# Reading a nanobody interface on a response regulator

The starting design is a 123-residue nanobody that rests against a response regulator from Alphaproteobacteria, using all three CDR loops and part of its framework.

Target sequence: MTASILIVEDEMLVALEMESILEDEGYDVIGVAADLPGTLAYADRKIDLALVDLNLRDGLTGPQIGERLANEQKAGVLFVTANPRLLGDGISGTIGVLTKPTDKASLTSAVAFALRRLRGEAAEAPPTLRCFG

Starting nanobody: EVQLLESGGGEVQPGGSLRLSCAASGFTLSSYAMSWYRQAPGKQREWVSTITPGGRIYYAESVKGRFTISRDNAKNTLYLQMSSLRAEDTAVYYCAKEDYGSRRSRGYSETYWGQGTLVTVKP

Folding the sequences together gives this model.
Amino acid sequence: MTASILIVEDEMLVALEMESILEDEGYDVIGVAADLPGTLAYADRKIDLALVDLNLRDGLTGPQIGERLANEQKAGVLFVTANPRLLGDGISGTIGVLTKPTDKASLTSAVAFALRRLRGEAAEAPPTLRCFG
Amino acid sequence: EVQLLESGGGEVQPGGSLRLSCAASGFTLSSYAMSWYRQAPGKQREWVSTITPGGRIYYAESVKGRFTISRDNAKNTLYLQMSSLRAEDTAVYYCAKEDYGSRRSRGYSETYWGQGTLVTVKP
């Protein structure tokens, strides 16, 4: 019913802001992870969508995290990063990237789009989101 | 009190094998994601492997196919079976309990560490 969202972000104020925005929109934020092992500990949980930064507490592990979540957990993945060029043409199985800084409107529209796409529904990507594939 | 005690380290020839153990006390090991990390001299601590409460297993690319993580829930003990060891596997190996913040986190997940056990692969 309610989409379960994982936030992968090592900056606490950024993570809390995203959590607040998403909870106000009615999403279920199941947790916040700051690195790859922290993310993998959520692997037993249902994850509909993950928001993944590239530079994390354990270094530049975001691309690997996104790939694992998309391909192993079958979760939707949106990257949220200041350095989108590090993703090249994208990561297999992931949905797209938002470039930091991002605002509430950009975040909420990207999440809504991603969830519709995961359900197989036609949707137009918001202008702030660079879609992969 | 959470306590993690690693053992089983030592010297080994290239291509050799070792099994590391991590005895856990103060918590039920199978209720948490448990990891192995390692730290080579002069380098940052790096993730090696994780086993989740549900038994899902993950490896760093550098050790995949050579290392096997496992646990014995009756003994509250985590293991790392290492084979085909190479010089670059020389490091202090740490057992870790991965503890996550709540949905309403005021802080990030915490990782609790053991004291480490030294593995030396001879040149």

Numbering is sequential along each chain and follows no antibody scheme. Every structure and effect described here comes from a computer's prediction of the interface, not from measurement.

The binder's framework residues Y37 and W47, with A33 in CDR1 and Y58 in CDR2, cover the target helix running from L36 to A43. Binder T52, G54 and R56 gather around target D44 just beyond it. In CDR3, Y100 lies against the same helix, while Y108 reaches target D10, M12, V32 and A34.

Each variant is made from, and compared with, the best design so far, called the template.

## Variant 1

What happens when CDR2 takes a swap of T to H at position 52?

The variant is predicted to bind far more weakly. Binder T52 hydrogen-bonds to target D44, whereas with histidine the nanobody cannot be placed reliably. The ring may be too bulky for a spot that suits a small hydroxyl side chain.

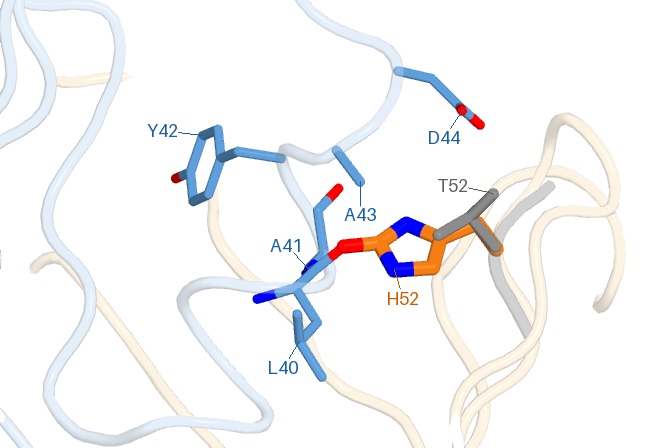
T to H at position 52, with the old side chain in gray, the new one in orange and target L40 through D44 in blue. Each close-up shows one of several predicted models, with close polar atoms joined by dashes; the text goes by what most predictions agree on, which may be fewer bonds.

## Variant 2

How does the design respond to P to H at position 53 together with Y to V at position 108?

The modelled interface deteriorates. In the template, P53 only grazes target D44, but Y108 hydrogen-bonds to the backbone of target D10 and covers the surrounding patch. Valine probably cannot span that surface, though the new arrangement is uncertain and neither swap can be blamed alone.

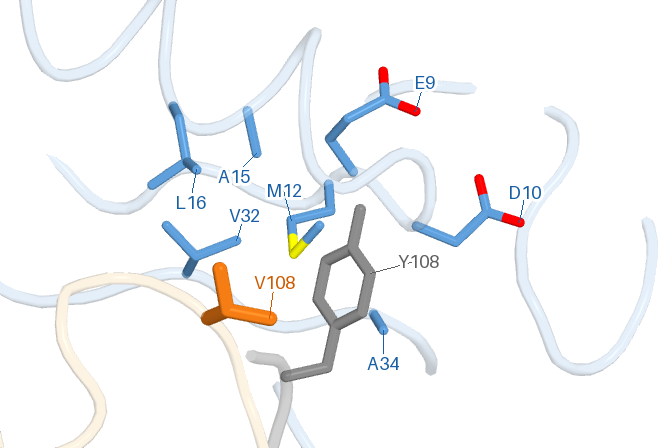
Y to V at position 108, near target D10, M12, V32 and A34.

## Variant 3

What follows from R to L at position 106 and S to E at position 109, both in CDR3?

The pair is computed to be unfavorable. Binder R106 and S109 make only glancing contact with target M12 and R57, respectively, and the variant has no dependable placement. Making the loop more negative near target E9, D10 and E11 could be costly, but the contacts do not establish this.

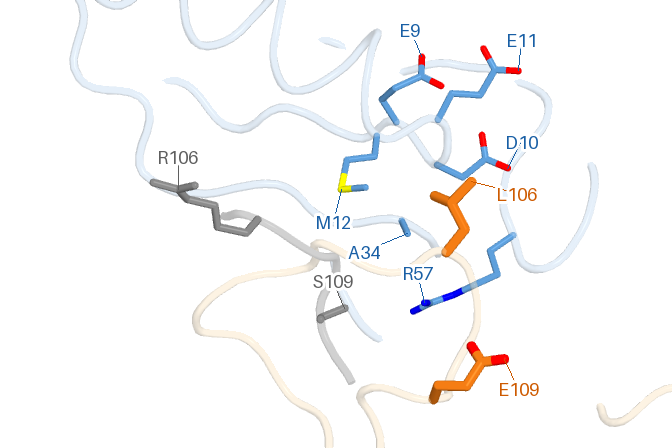
R to L at position 106 and S to E at position 109, laid onto the template's pose near target D10, M12 and R57.

## Variant 4

What does R to I at position 106 do by itself?

Predicted binding is about the same, and the template stays. The nanobody sits differently, however. Where R106 brushes target M12, I106 lies against target E17, M18, I21, T102, D103 and L107, sharing a backbone hydrogen bond with T102. More contacts at one residue need not improve the whole complex.

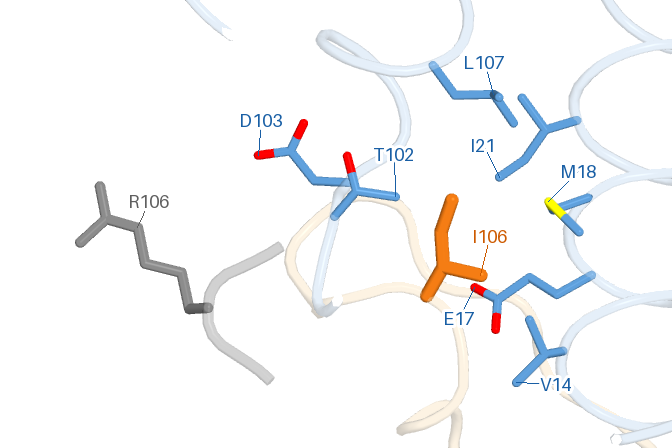
R to I at position 106, with the old binder laid onto the new pose near target M18, I21, T102 and L107.

## Variant 5

How does Y to L at position 58, in CDR2, fare?

The modelled interface deteriorates sharply. The binder's tyrosine rests on target L40 and A43, and with leucine no trustworthy complex emerges. Leucine is hydrophobic, but its shorter, branched shape seems a poor substitute for a flat ring.

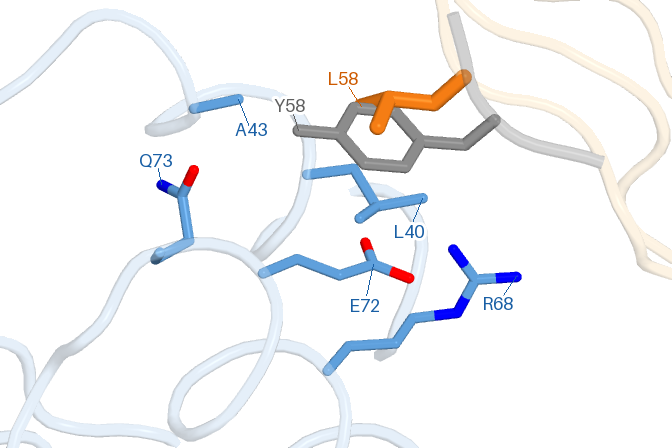
Y to L at position 58, beside target L40, A43 and Q73.

## Variant 6

What about Y to F at position 58?

This variant is predicted to bind much more tightly and becomes the template. Phenylalanine keeps the ring on target L40 and A43. Elsewhere, binder T52 gains packing against target D44, and binder Y108 against target A15. Only a hydroxyl is removed, which suggests that this site prefers a wholly nonpolar ring.

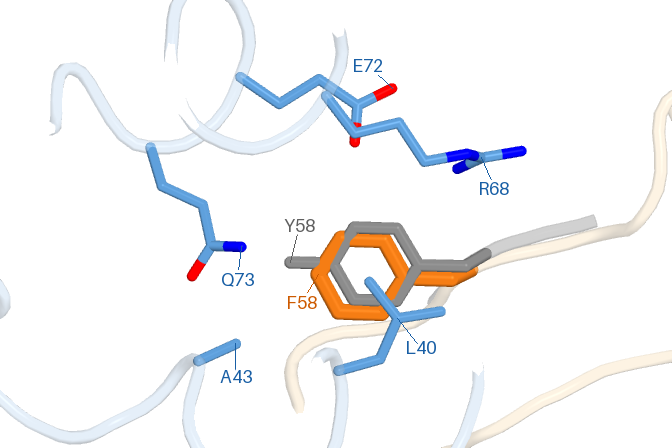
Y to F at position 58, beside target L40, A43 and Q73.

## Variant 7

What is the effect of P to D at position 53?

It is computed to be strongly unfavorable. The aspartate forms a salt bridge with target R45 but also puts a negative charge beside target D44, which proline merely skims. Binder R56 gains a hydrogen bond to target Q73, while the packing added in variant 6 disappears. Repulsion, perhaps with the loss of proline's rigidity, probably outweighs the new bonds.

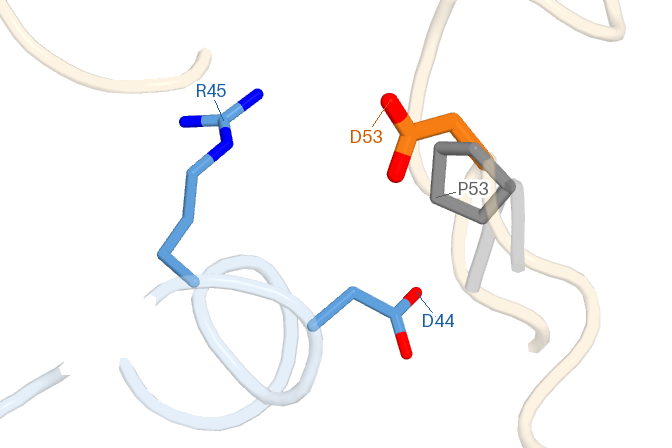
P to D at position 53, next to target D44 and R45.

## Variant 8

How does CDR3 respond to Y to Q at position 100?

The modelled interface improves, and Q100 is carried forward. Like tyrosine, glutamine lies against target A41 and Y42, and it adds a hydrogen bond to the backbone of A41. Its flexible amide may suit the end of this helix, even though binder T52 and Y108 lose their packing against target D44 and A15.

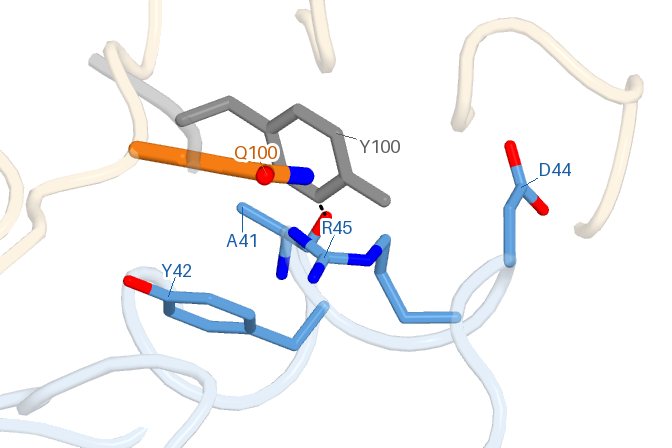
Y to Q at position 100, near target A41, Y42 and R45.

## Variant 9

With Q100 in place, what does F to Y at position 58 do?

The nanobody is predicted to bind more weakly. The ring stays on target L40 and A43, trading contact with E72 for a hydrogen bond to Q73. Other contacts form at target D44 and R45, but binder W47, Q100 and G101 lose contacts with target R68, A41 and Y42, respectively. The added polar bonds apparently do not repay the cost.

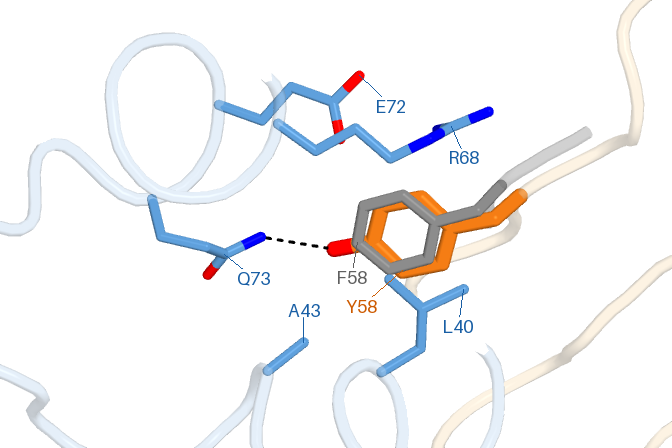
F to Y at position 58, among target L40, A43, E72 and Q73.

## Variant 10

What comes of pairing Q to V at position 100 with Y to F at position 108?

Together they are computed to be favorable, and both enter the template. Valine stays against target A41 and Y42 without glutamine's hydrogen bond. Phenylalanine gives up tyrosine's hydrogen bonds to the target backbone from E9 to M12, yet covers that stretch and V32. Binder R103 loses contact with target E19.

Nonpolar side chains may fit these sites at a lower cost of shedding water, but the share of each swap is unknown.

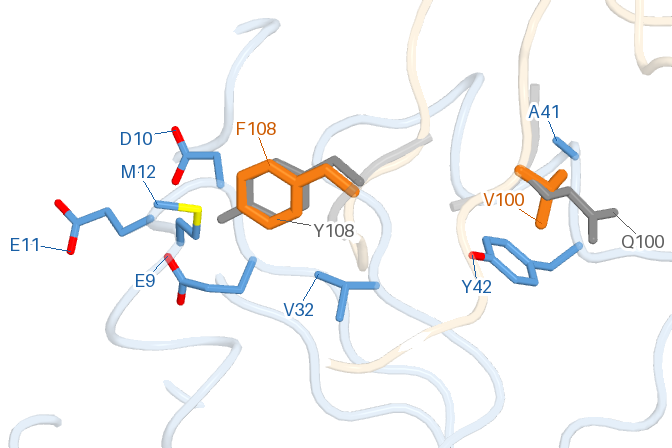
Y to F at position 108 and Q to V at position 100, with target E9 through M12, V32, A41 and Y42.

## Variant 11

How does G to I at position 101 affect the design?

Predicted binding weakens. This CDR3 glycine has no lasting contact with the target, and isoleucine only just reaches target Y42. Meanwhile, the backbone hydrogen bond between binder S109 and target V32 is lost, so the loop may need glycine's flexibility to sit in place.

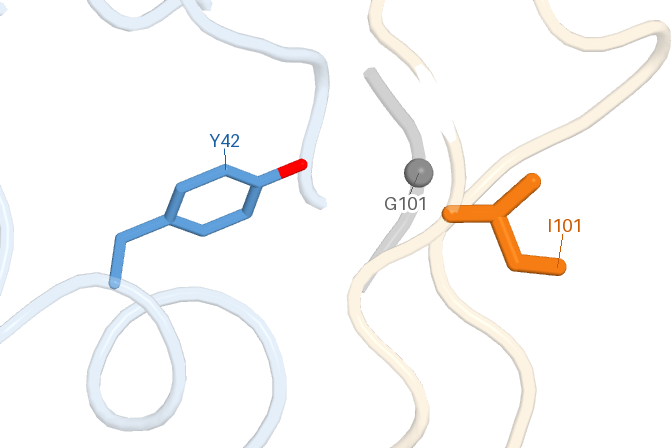
G to I at position 101, near target Y42.

## Variant 12

What happens one residue along, with S to T at position 102?

The modelled interface is about as good as before, and the template keeps serine. Neither side chain holds a consistent contact with the target. Binder F58 picks up target E72 while binder F108 lets go of target E9, small shifts that may offset each other.

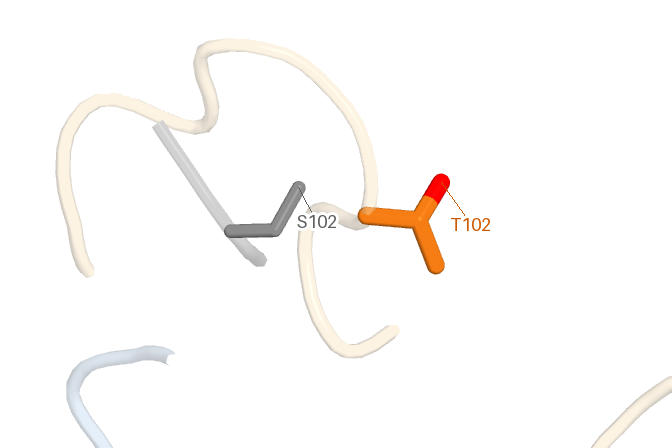
S to T at position 102, with the old binder laid onto the new pose and no target residue close enough to draw.

## Variant 13

Back in CDR2, how does P to T at position 53 fare?

The swap is computed to be unfavorable. Threonine turns a faint contact with target D44 into a hydrogen bond, so the contacts alone do not explain the result. Proline's restricted backbone may help shape this turn, which would fit every replacement tried here.

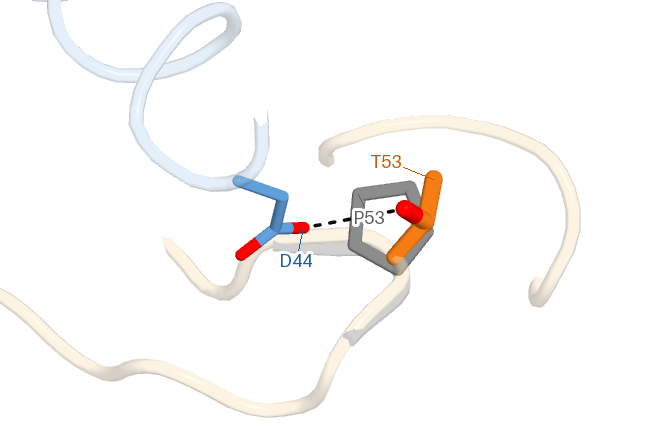
P to T at position 53, next to target D44.

## Variant 14

What does T to L at position 52 bring?

Binding is predicted to be much weaker. Leucine presses against target A41, A43 and D44 but cannot make threonine's hydrogen bond to D44, and the bond from the binder's G54 backbone to D44 goes too. Binder R56 gains a bond to target Q73, and binder F108 loses target E9. As with histidine, extra bulk probably disturbs a close polar fit.

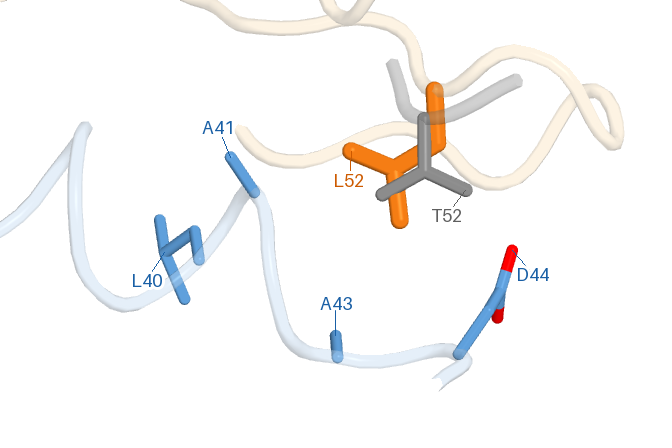
T to L at position 52, near target L40, A41, A43 and D44.

## Variant 15

What is the result of R to A at position 56?

Computed binding is essentially unchanged, so the template keeps arginine. Binder R56 lies against target A43 and hydrogen-bonds to its backbone, whereas alanine scarcely reaches target D44. Arginine's contacts seem to add little overall, perhaps because holding a long, flexible side chain still has its own cost.

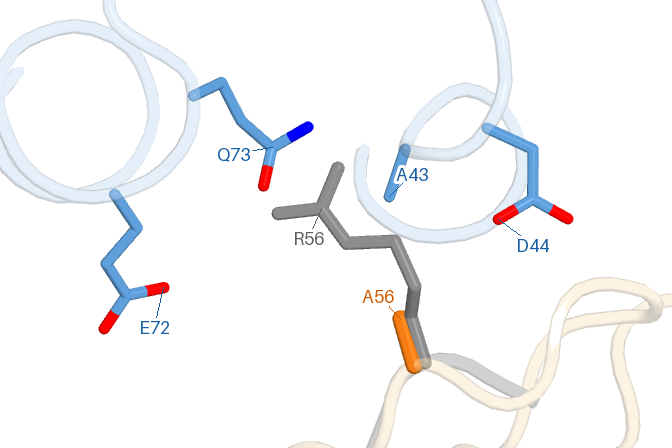
R to A at position 56, near target A43, D44, E72 and Q73.

## Variant 16

How does the design take F to T at position 58?

The modelled interface deteriorates greatly. Phenylalanine spans target L40 and A43, while threonine reaches only L40. Together with the leucine result, this points to a need for a broad aromatic face here.

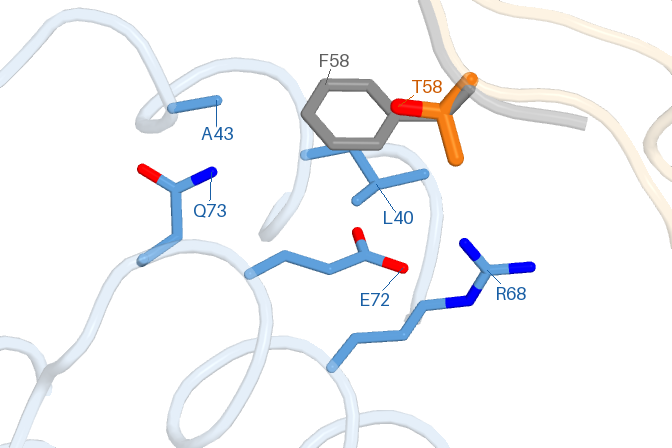
F to T at position 58, beside target L40 and A43.

## Variant 17

With V100 and F108 in the template, what does F to Y at position 58 do?

The variant is predicted to bind more weakly. Tyrosine keeps target L40 and A43, adds contact with E72 and hydrogen-bonds to Q73, so lost contacts are not the explanation. Partly burying the hydroxyl may cost more than its bond returns.

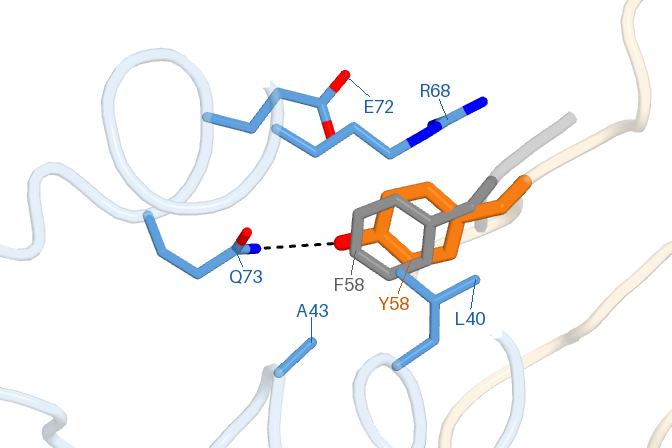
F to Y at position 58, among target L40, A43, E72 and Q73.

## Variant 18

What happens when F to Y at position 58 is combined with S to F at position 102?

The combination is computed to be highly unfavorable. Binder Y58 again rests on target L40 and A43 and bonds to Q73, while F102, like serine, finds no stable partner on the target. The drop is larger than in variant 17, suggesting that F102 adds a penalty in this setting, though the contacts do not show why.

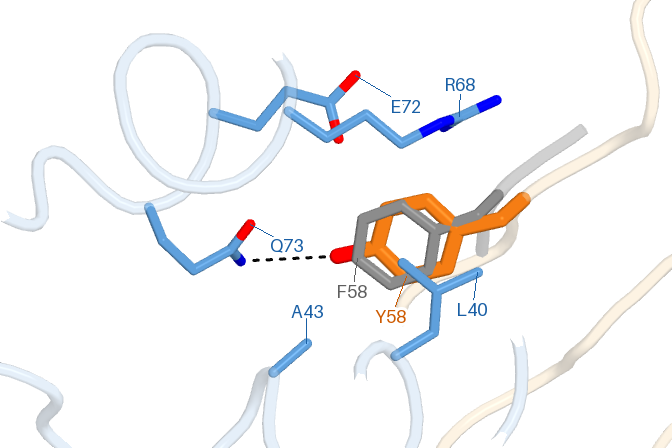
F to Y at position 58, beside target L40, A43 and Q73.

## The best design and what this target wants

Variant 10 is the best of the series. It carries Y to F at position 58, Y to V at position 100 and Y to F at position 108. Its interface is modelled with confidence, and it is predicted to bind far more tightly than the starting design.

Final nanobody: EVQLLESGGGEVQPGGSLRLSCAASGFTLSSYAMSWYRQAPGKQREWVSTITPGGRIFYAESVKGRFTISRDNAKNTLYLQMSSLRAEDTAVYYCAKEDVGSRRSRGFSETYWGQGTLVTVKP

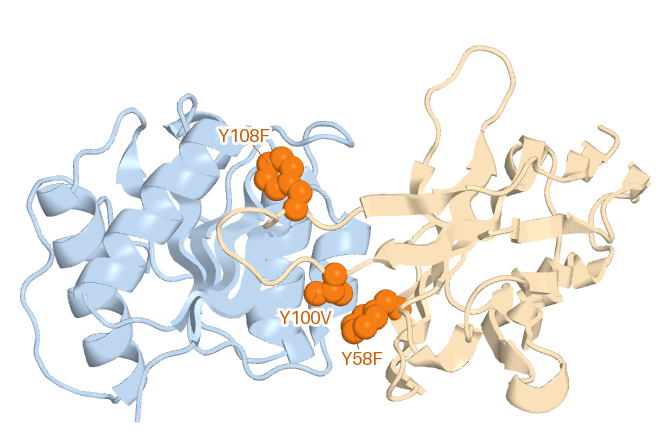
The whole final complex, with the target in pale blue, the binder in pale orange and the side chains that differ from the start as orange spheres.

The predictions favor a largely nonpolar surface over the target helix from L36 to A43, supplied by binder A33, Y37, W47, T50, F58 and V100. The clearest preference is for phenylalanine at position 58, where tyrosine does worse and leucine and threonine much worse. At position 100, side chains smaller than tyrosine serve well. A second patch, target E9 through M12 and V32, takes an aromatic ring at binder position 108 and a backbone bond from binder S109. V100 and F108 are supported only as a pair.

Around target D44, the predictions favor a compact CDR2 turn, with a small hydrogen-bond donor at binder T52, proline at 53 and the backbone of G54. Binder R56 can give way to alanine, and S102 to threonine, with little computed effect.

The models disfavor bulk at binder position 52, a negative charge beside target D44, isoleucine in place of binder G101, and possibly a large ring at 102 or a more acidic CDR3. An added hydrogen bond is not reason enough for a swap, since at binder positions 53 and 58 it accompanies weaker predicted binding.